The binder in this tutorial covers a patch of largely nonpolar strands, bordered by polar loops and parts of helices. That surface belongs to a PaaX-like transcriptional repressor protein with a central Cas2-like domain, from the Parcubacteria group.

Target sequence: MLYRIDEIQLKKPTIWDKKWRLIMFDIPHNKKASRDALRAKLRQLDFYPLQKSVFVTPYPCEDEIDFIGSVFGVRSHILILSLPTFSEDGTWQNYFNLKKL

The starting 90-residue minibinder: NLLVDVIFVDADGNVTRDSDDDEEEIDADVEVEVEDGVVTVTVDGRVYTRTYPADSDVRVIVIIFQDANGEQLVIIVVKNGDDKEVAVFQ

In silico complex, binder last:
Amino acid sequence: MLYRIDEIQLKKPTIWDKKWRLIMFDIPHNKKASRDALRAKLRQLDFYPLQKSVFVTPYPCEDEIDFIGSVFGVRSHILILSLPTFSEDGTWQNYFNLKKL
Amino acid sequence: NLLVDVIFVDADGNVTRDSDDDEEEIDADVEVEVEDGVVTVTVDGRVYTRTYPADSDVRVIVIIFQDANGEQLVIIVVKNGDDKEVAVFQ
């Protein structure tokens, strides 16, 4: 199936792999419209905003971010980092309702 | 709540914070120096150092998470071209 930017969704596995995915981007000011579109799409897909240019999700998302970044022409400015869970991440786990899993 | 600061440093050592002026900021002493391929990051006296070839185009991202008790998780990402190194400390 072809990806459509308006229809793209994350897969949400029922078993969490205990990893966080940080989506970080350093998009130059002359691409501000693309940066704003990326942020809006990430919020639409329920990524949790940590800062203007840093978002987090517990779900695998590399293919989806590659596609979104390519659509907005900023893929080279996006970095995905995987983190294990840590003791201070309770707010993130509550937001994503992970304590029931 | 978990507070988050993000700091970008380019190869010339120019520092940019990823926050609005009216956002709550972490009260931490953060220094980042990038010169001749040497990266030094200091967060409240905790020091991270890496050395790259002198002509390297090294960029640094520092992410600091702070909980309500003031305890911090610091992530340092050093990007050199297509390569990256990640350091995490508390």
């Amino acid at each position: 199936m072809l990806y459509r930017i308006d229809e793209i969704q994350l897969k949400k596995p029922t078993i969490w792999d205990k990893k966080w995915r940080l989506i970080m981007f350093d998009i130059p000011h002359n691409k501000k419209a693309s940066r704003d579109a990326l942020r809006a799409k990430l919020r639409q897909l329920d990524f949790y905003p940590l800062q203007k240019s840093v978002f987090v999700t517990p779900y695998p998302c590399e293919d989806e971010i590659d596609f979104i970044g390519s659509v907005f022409g900023v893929r080279s400015h996006i970095l995905i980092l995987s983190l294990p869970t840590f003791s201070e991440d309770g707010t993130w786990q509550n937001y994503f309702n992970l304590k029931k899993l | 709540n978990l507070l988050v600061d993000v700091i970008f440093v380019d190869a010339d050592g120019n520092v940019t914070r990823d926050s609005d002026d009216d956002e709550e900021e972490i009260d931490a002493d953060v220094e980042v120096e990038v010169e001749d391929g040497v990266v030094t990051v200091t967060v409240d006296g905790r020091v991270y150092t890496r050395t790259y070839p002198a002509d390297s185009d090294v960029r640094v991202i520092v992410i600091i998470f702070q909980d309500a008790n003031g305890e911090q998780l610091v992530i340092i990402v050093v990007k050199n071209g297509d390569d990256k190194e990640v350091a995490v400390f508390q």

All structures here are computer models, and every outcome is predicted from them, not measured. Each round alters the current lead, initially the starting design. Substituted residues always belong to the binder.

Round 1. Val4, on the first strand, rests against target Leu50 and Gln51 and makes a backbone hydrogen bond to Gln51. Leu73 meets target Phe86, and Val77 grazes the surface. What does Val4Ala/Leu73Phe/Val77Ile do?

Result: It scores below the lead and cannot be reliably placed on the target. Alanine may leave a gap, or the larger side chains may crowd the interface.

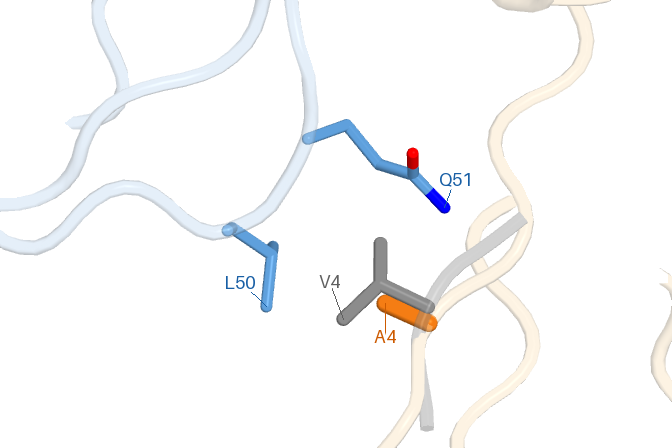
Val4Ala near target Leu50 and Gln51, with the old side chain gray, the new one orange and target residues blue. These views use one predicted model apiece and draw its polar contacts as dashes; the description keeps to bonds found in a majority of the models.

Round 2. Leu2, in a loop, leans on target Trp92, and Phe8 lies against target Asp26. How does Leu2Met/Phe8Leu fare?

Result: Predicted affinity is lower. The complex is too uncertain for its contacts to explain why.

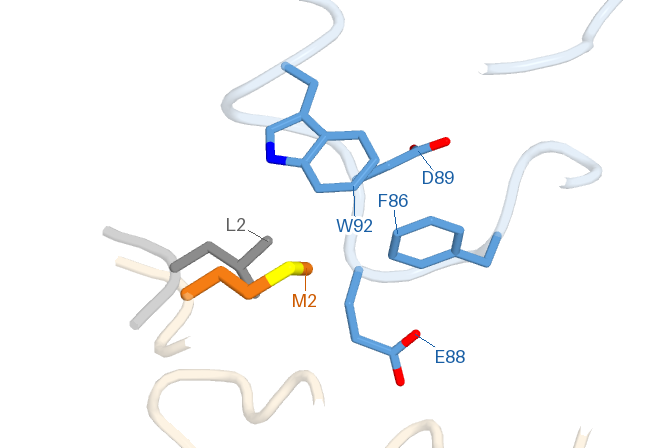
Leu2Met beside target Phe86, Glu88 and Trp92.

Round 3. What about Leu2Ile/Gln90Asn, which changes the same neighbor of target Trp92 and a terminal residue skimming target Glu88?

Result: The pair is predicted to be very damaging, with no dependable binding arrangement. Leucine's particular shape may matter, though it was not changed alone.

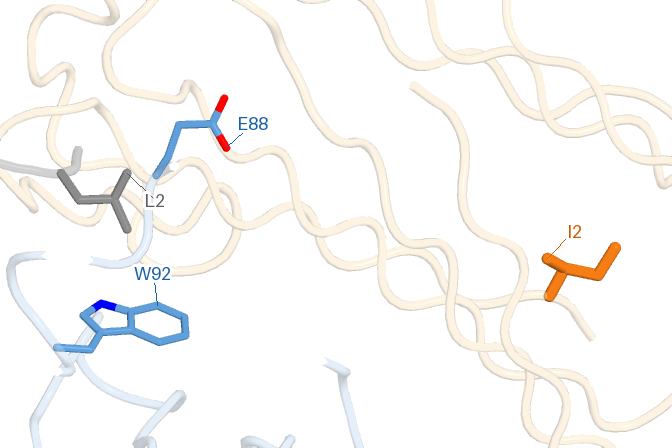
Leu2Ile overlaid on the earlier pose, near target Glu88 and Trp92.

Round 4. On the seventh strand, Glu71 sits near the similarly charged target Glu88, while Lys79 brushes target Ser76. What follows from Glu71Arg/Lys79Arg?

Result: This better predicted binder becomes the lead. Arg79 hydrogen-bonds to the backbone of target Ser76 and contacts target Leu79, while Arg71 only grazes Glu88. The added bond and the relief of repulsion could both contribute.

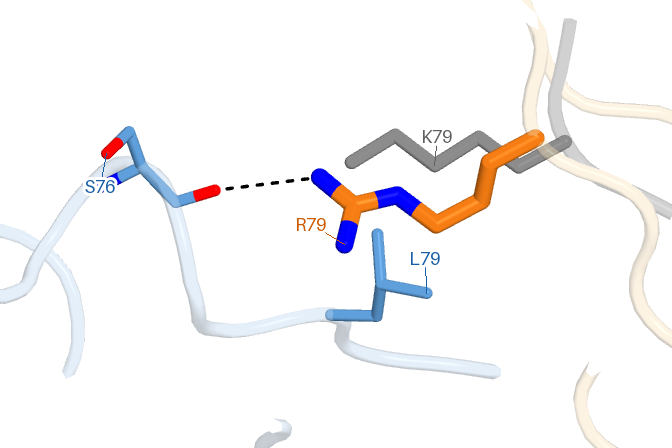
Lys79Arg with target Ser76 and Leu79.

Round 5. Loop residue Asp18 lies against target Lys52 and Ser53, hydrogen-bonding to the latter; Ser19 is marginal. How does Asp18Ser/Ser19Thr compare?

Result: It scores below the lead. Neither new residue holds a contact, the binder moves, and Val6 leaves target Gln51 and Val54. Serine is probably too short to replace aspartate's bonds.

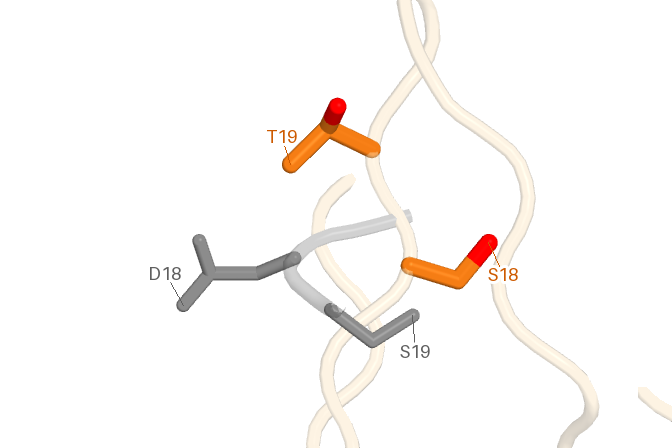
Asp18Ser/Ser19Thr, with the old binder overlaid on the new pose and no target residue near enough to draw.

Round 6. Phe8 touches target Asp26, Ser19 skims target Gln51 and Lys52, and Lys84 now rests on target Leu81. What comes of Phe8His/Ser19Asn/Lys84Tyr?

Result: Predicted affinity is higher, and all three are kept. His8 hydrogen-bonds to target Asp26 and Ser53, which a phenyl ring cannot do. Tyr84 bonds to the backbone of target Ser76 and lies against target Leu79, while Asn19 stays marginal. Binder Arg59 also gains a salt bridge to Asp26. Rings with polar groups seem suited to these borders.

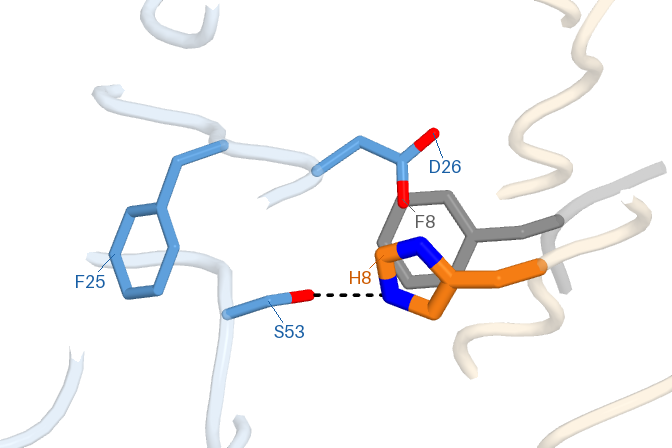
Phe8His among target Phe25, Asp26 and Ser53.

Round 7. His8 and Asp18 both bond to target Ser53, and Ile75 lightly touches target Leu22, Leu81 and Leu83. Where does His8Phe/Asp18Glu/Ile75Met land?

Result: It lands as a far poorer predicted binder. Met75 fits more closely and Glu18 still bonds to Ser53, but the bonds from position 8 and those to target Lys52 disappear. Extra nonpolar contact apparently cannot replace that polar network.

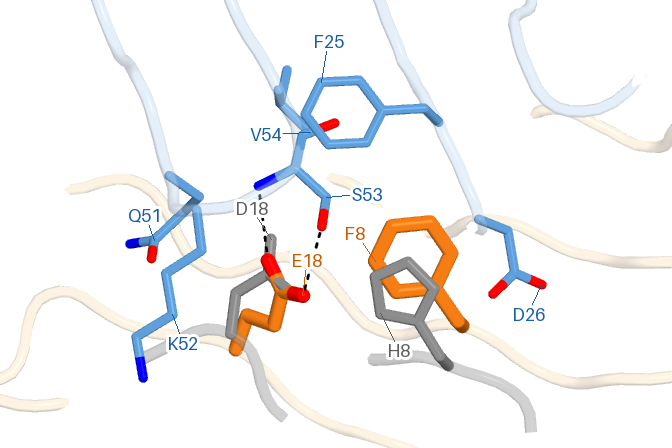
Asp18Glu and His8Phe around target Asp26, Lys52 and Ser53.

Round 8. Neither Thr16, on the second strand, nor loop residue Glu25 consistently touches the target. What is the effect of Thr16Glu/Glu25Lys?

Result: The pair is predicted to be advantageous and is carried forward. Glu16 reaches target His29 with a hydrogen bond, plausibly thanks to its greater length. Lys25 finds no partner, though its charge could matter.

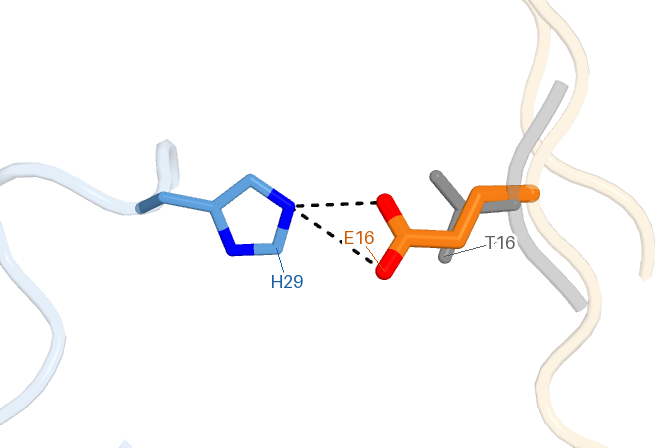
Thr16Glu with target His29.

Round 9. Asp18 bonds to the target's Lys52–Ser53 loop, Glu23 bonds to target Gln51, and Phe65 nestles against target Leu22, Leu50 and Trp92. What happens with Asp18Tyr/Glu23Ser/Phe65Met?

Result: The variant scores far below the lead and binds differently in the model. Tyr18 lies against target Asp26, Ser23 loses its bond, and Met65 retains only Trp92. Weakening polar and nonpolar anchors together likely explains the drop.

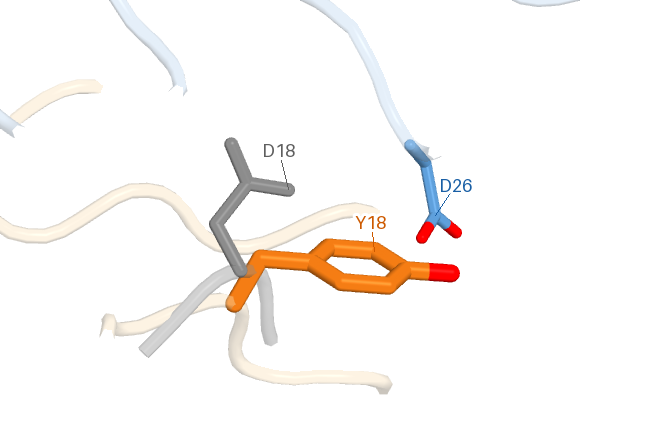
Asp18Tyr near target Asp26, with the old binder overlaid on the new pose.

Round 10. Ile61, on the sixth strand, touches target Asp26, while Glu31 and Phe89 have no lasting partners. How does Glu31Asp/Ile61Val/Phe89Leu perform?

Result: It scores above the lead and replaces it. Val61 touches target Met24 as well as Asp26, and the other two remain unengaged. The smaller side chain may settle more snugly, but binder Ile75 loses target Leu83, so the contacts give only a partial explanation.

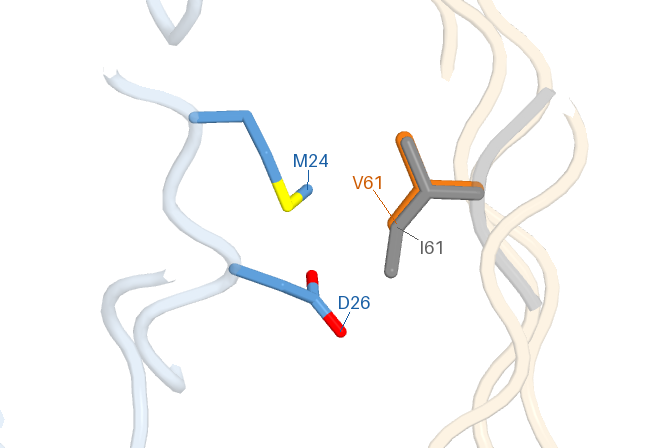
Ile61Val against target Met24 and Asp26.

Round 11. Glu16 bonds to target His29, Ile63 covers target Met24 and Val54, and Asp67 presses against the negative target Glu88. What does Glu16Ser/Ile63Phe/Asp67Ala bring?

Result: Predicted affinity is much lower, despite the removal of a repulsive pairing. Ser16 loses its bond. Phe63 keeps both partners, but its bulk may be what displaces the binder, separating Val4 from target Leu50 and Val6 from Val54.

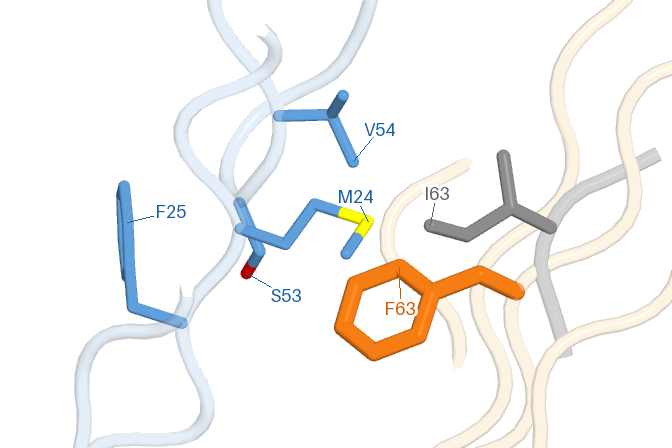
Ile63Phe with target Met24, Ser53 and Val54.

Round 12. Val4 adjoins target Leu50 and Gln51, and Arg59 pairs with target Asp26. What should we expect from Val4Gln/Arg59Asn?

Result: It is a much poorer predicted binder, with no trustworthy placement. Glutamine may be too polar beside Leu50, and neutral asparagine cannot form the salt bridge.

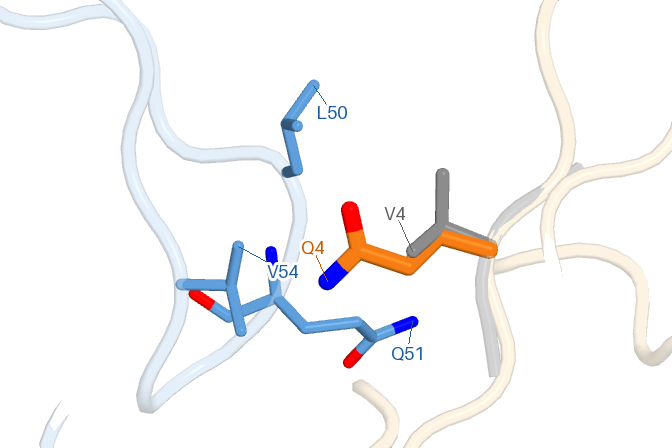
Val4Gln overlaid on the earlier pose, near target Leu50, Gln51 and Val54.

Round 13. Val6 sits against target Gln51 and Val54, and Arg79 now bonds to target Ser76 and His77. How does Val6Ile/Arg79Ala turn out?

Result: The change is predicted to be severely damaging, and the model settles on no convincing complex. Alanine cannot supply arginine's bonds, and isoleucine may overfill its space.

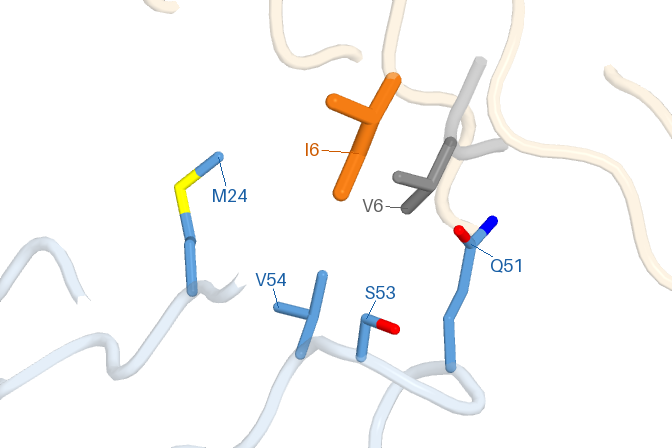
Val6Ile near target Met24, Gln51 and Val54.

Round 14. Glu16 holds target His29, Phe65 spans target Leu22, Leu50 and Trp92, and Arg79 holds target Ser76 and His77. What about Glu16Arg/Phe65Val/Arg79Asp?

Result: It scores far below the lead. The binder slides, and Arg16 forms a salt bridge with target Asp26 while His8 loses its bond there. Val65 reaches only Trp92, and Asp79 disengages. One new charge pair seemingly cannot offset these losses.

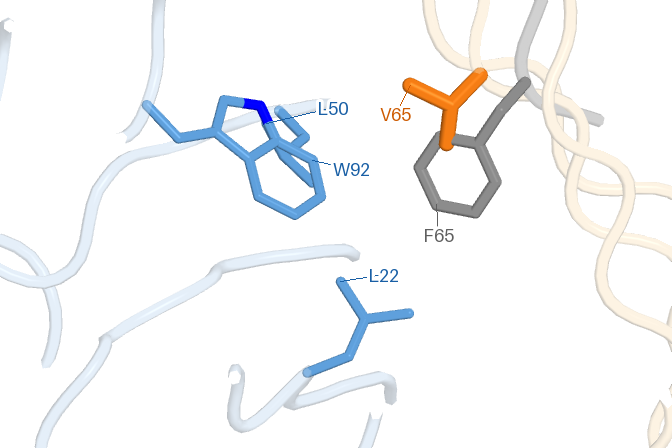
Phe65Val with target Leu22, Leu50 and Trp92.

Round 15. Ile75 and Val86, on neighboring strands, both contact target Leu81. What does Ile75Thr/Val86Tyr change?

Result: Predicted affinity falls sharply. Tyr86 keeps Leu81 and bonds to the backbone of target Ser82, but the smaller, polar Thr75 makes only faint contact. Across the interface, His8 and Glu16 lose their bonds to target Asp26 and His29, suggesting that a disturbance here spreads.

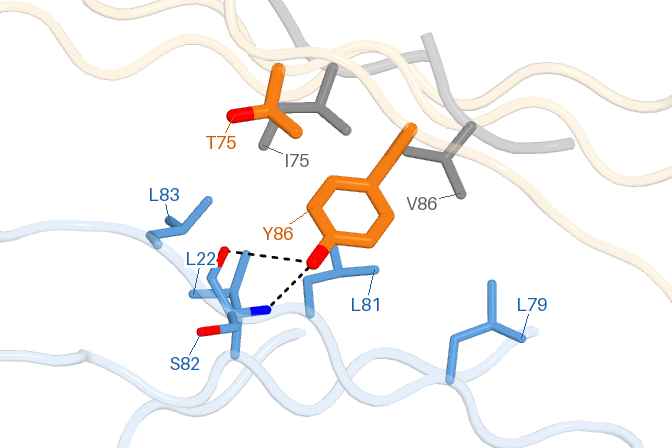
Val86Tyr and Ile75Thr around target Leu81, Ser82 and Leu83.

Round 16. Leu2 lies against target Phe86 and Trp92, while Asn19 and Asn69 skim target Gln51 and Glu88, respectively. How does Leu2Met/Asn19Gln/Asn69Met fare?

Result: The set is predicted to be strongly damaging. Met2 trades Phe86 for Glu88, the other two lose touch, and the repositioned binder's His8 leaves target Asp26. Leucine may fit this aromatic corner better, as rounds 2 and 3 also hint.

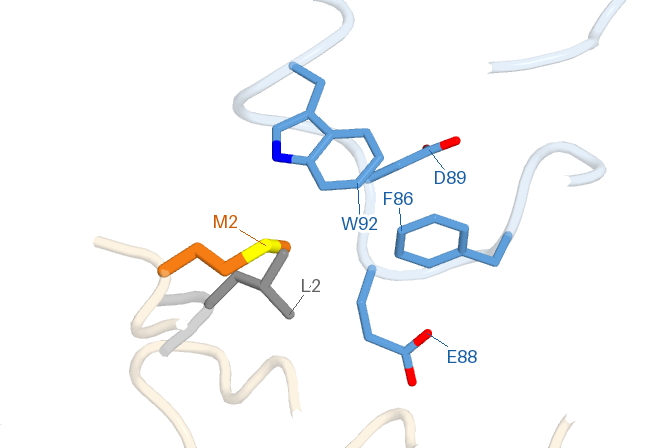
Leu2Met among target Phe86, Glu88 and Trp92.

The best design is therefore the lead from round 10, which includes the substitutions of rounds 4, 6 and 8. It scores far above the start, and its interface is confidently modeled.

Its sequence: NLLVDVIHVDADGNVERDNDDDEEKIDADVDVEVEDGVVTVTVDGRVYTRTYPADSDVRVVVIIFQDANGRQLVIIVVRNGDDYEVAVLQ

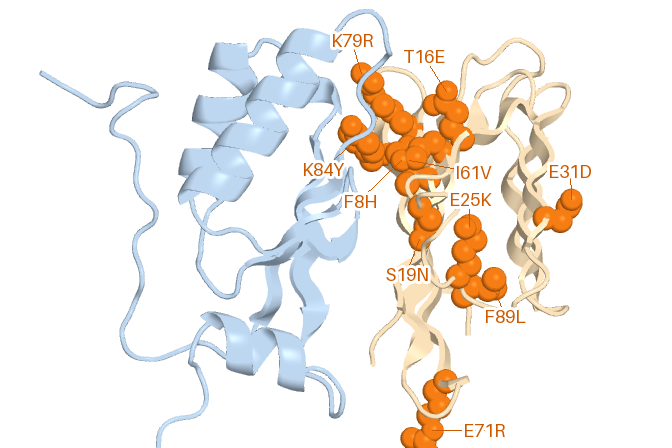
The final complex, with the target pale blue, the binder pale orange and side chains changed from the start as orange spheres.

What does this target want? Since substitutions always came in groups, each position's role is an inference. The predictions favor compact nonpolar binder residues over the target's strands: Val4 and Val6 by Leu50, Gln51 and Val54; Val61 and Ile63 by Met24; and Ile75, Val77 and Val86 by Leu79 and Leu81. They also favor binder Leu2 and the broad ring of Phe65 beside target Trp92.

Around the edge, they favor polar side chains of the appropriate reach: binder His8 and Arg59 for target Asp26, Glu16 for His29, Asp18 and Asp20 for the Lys52–Ser53 loop, Glu23 for Gln51, and Arg79 and Tyr84 for Ser76. They argue against resizing the central side chains or making them polar, replacing Asp18, shortening Arg79, and gaining one contact at the cost of this surrounding network.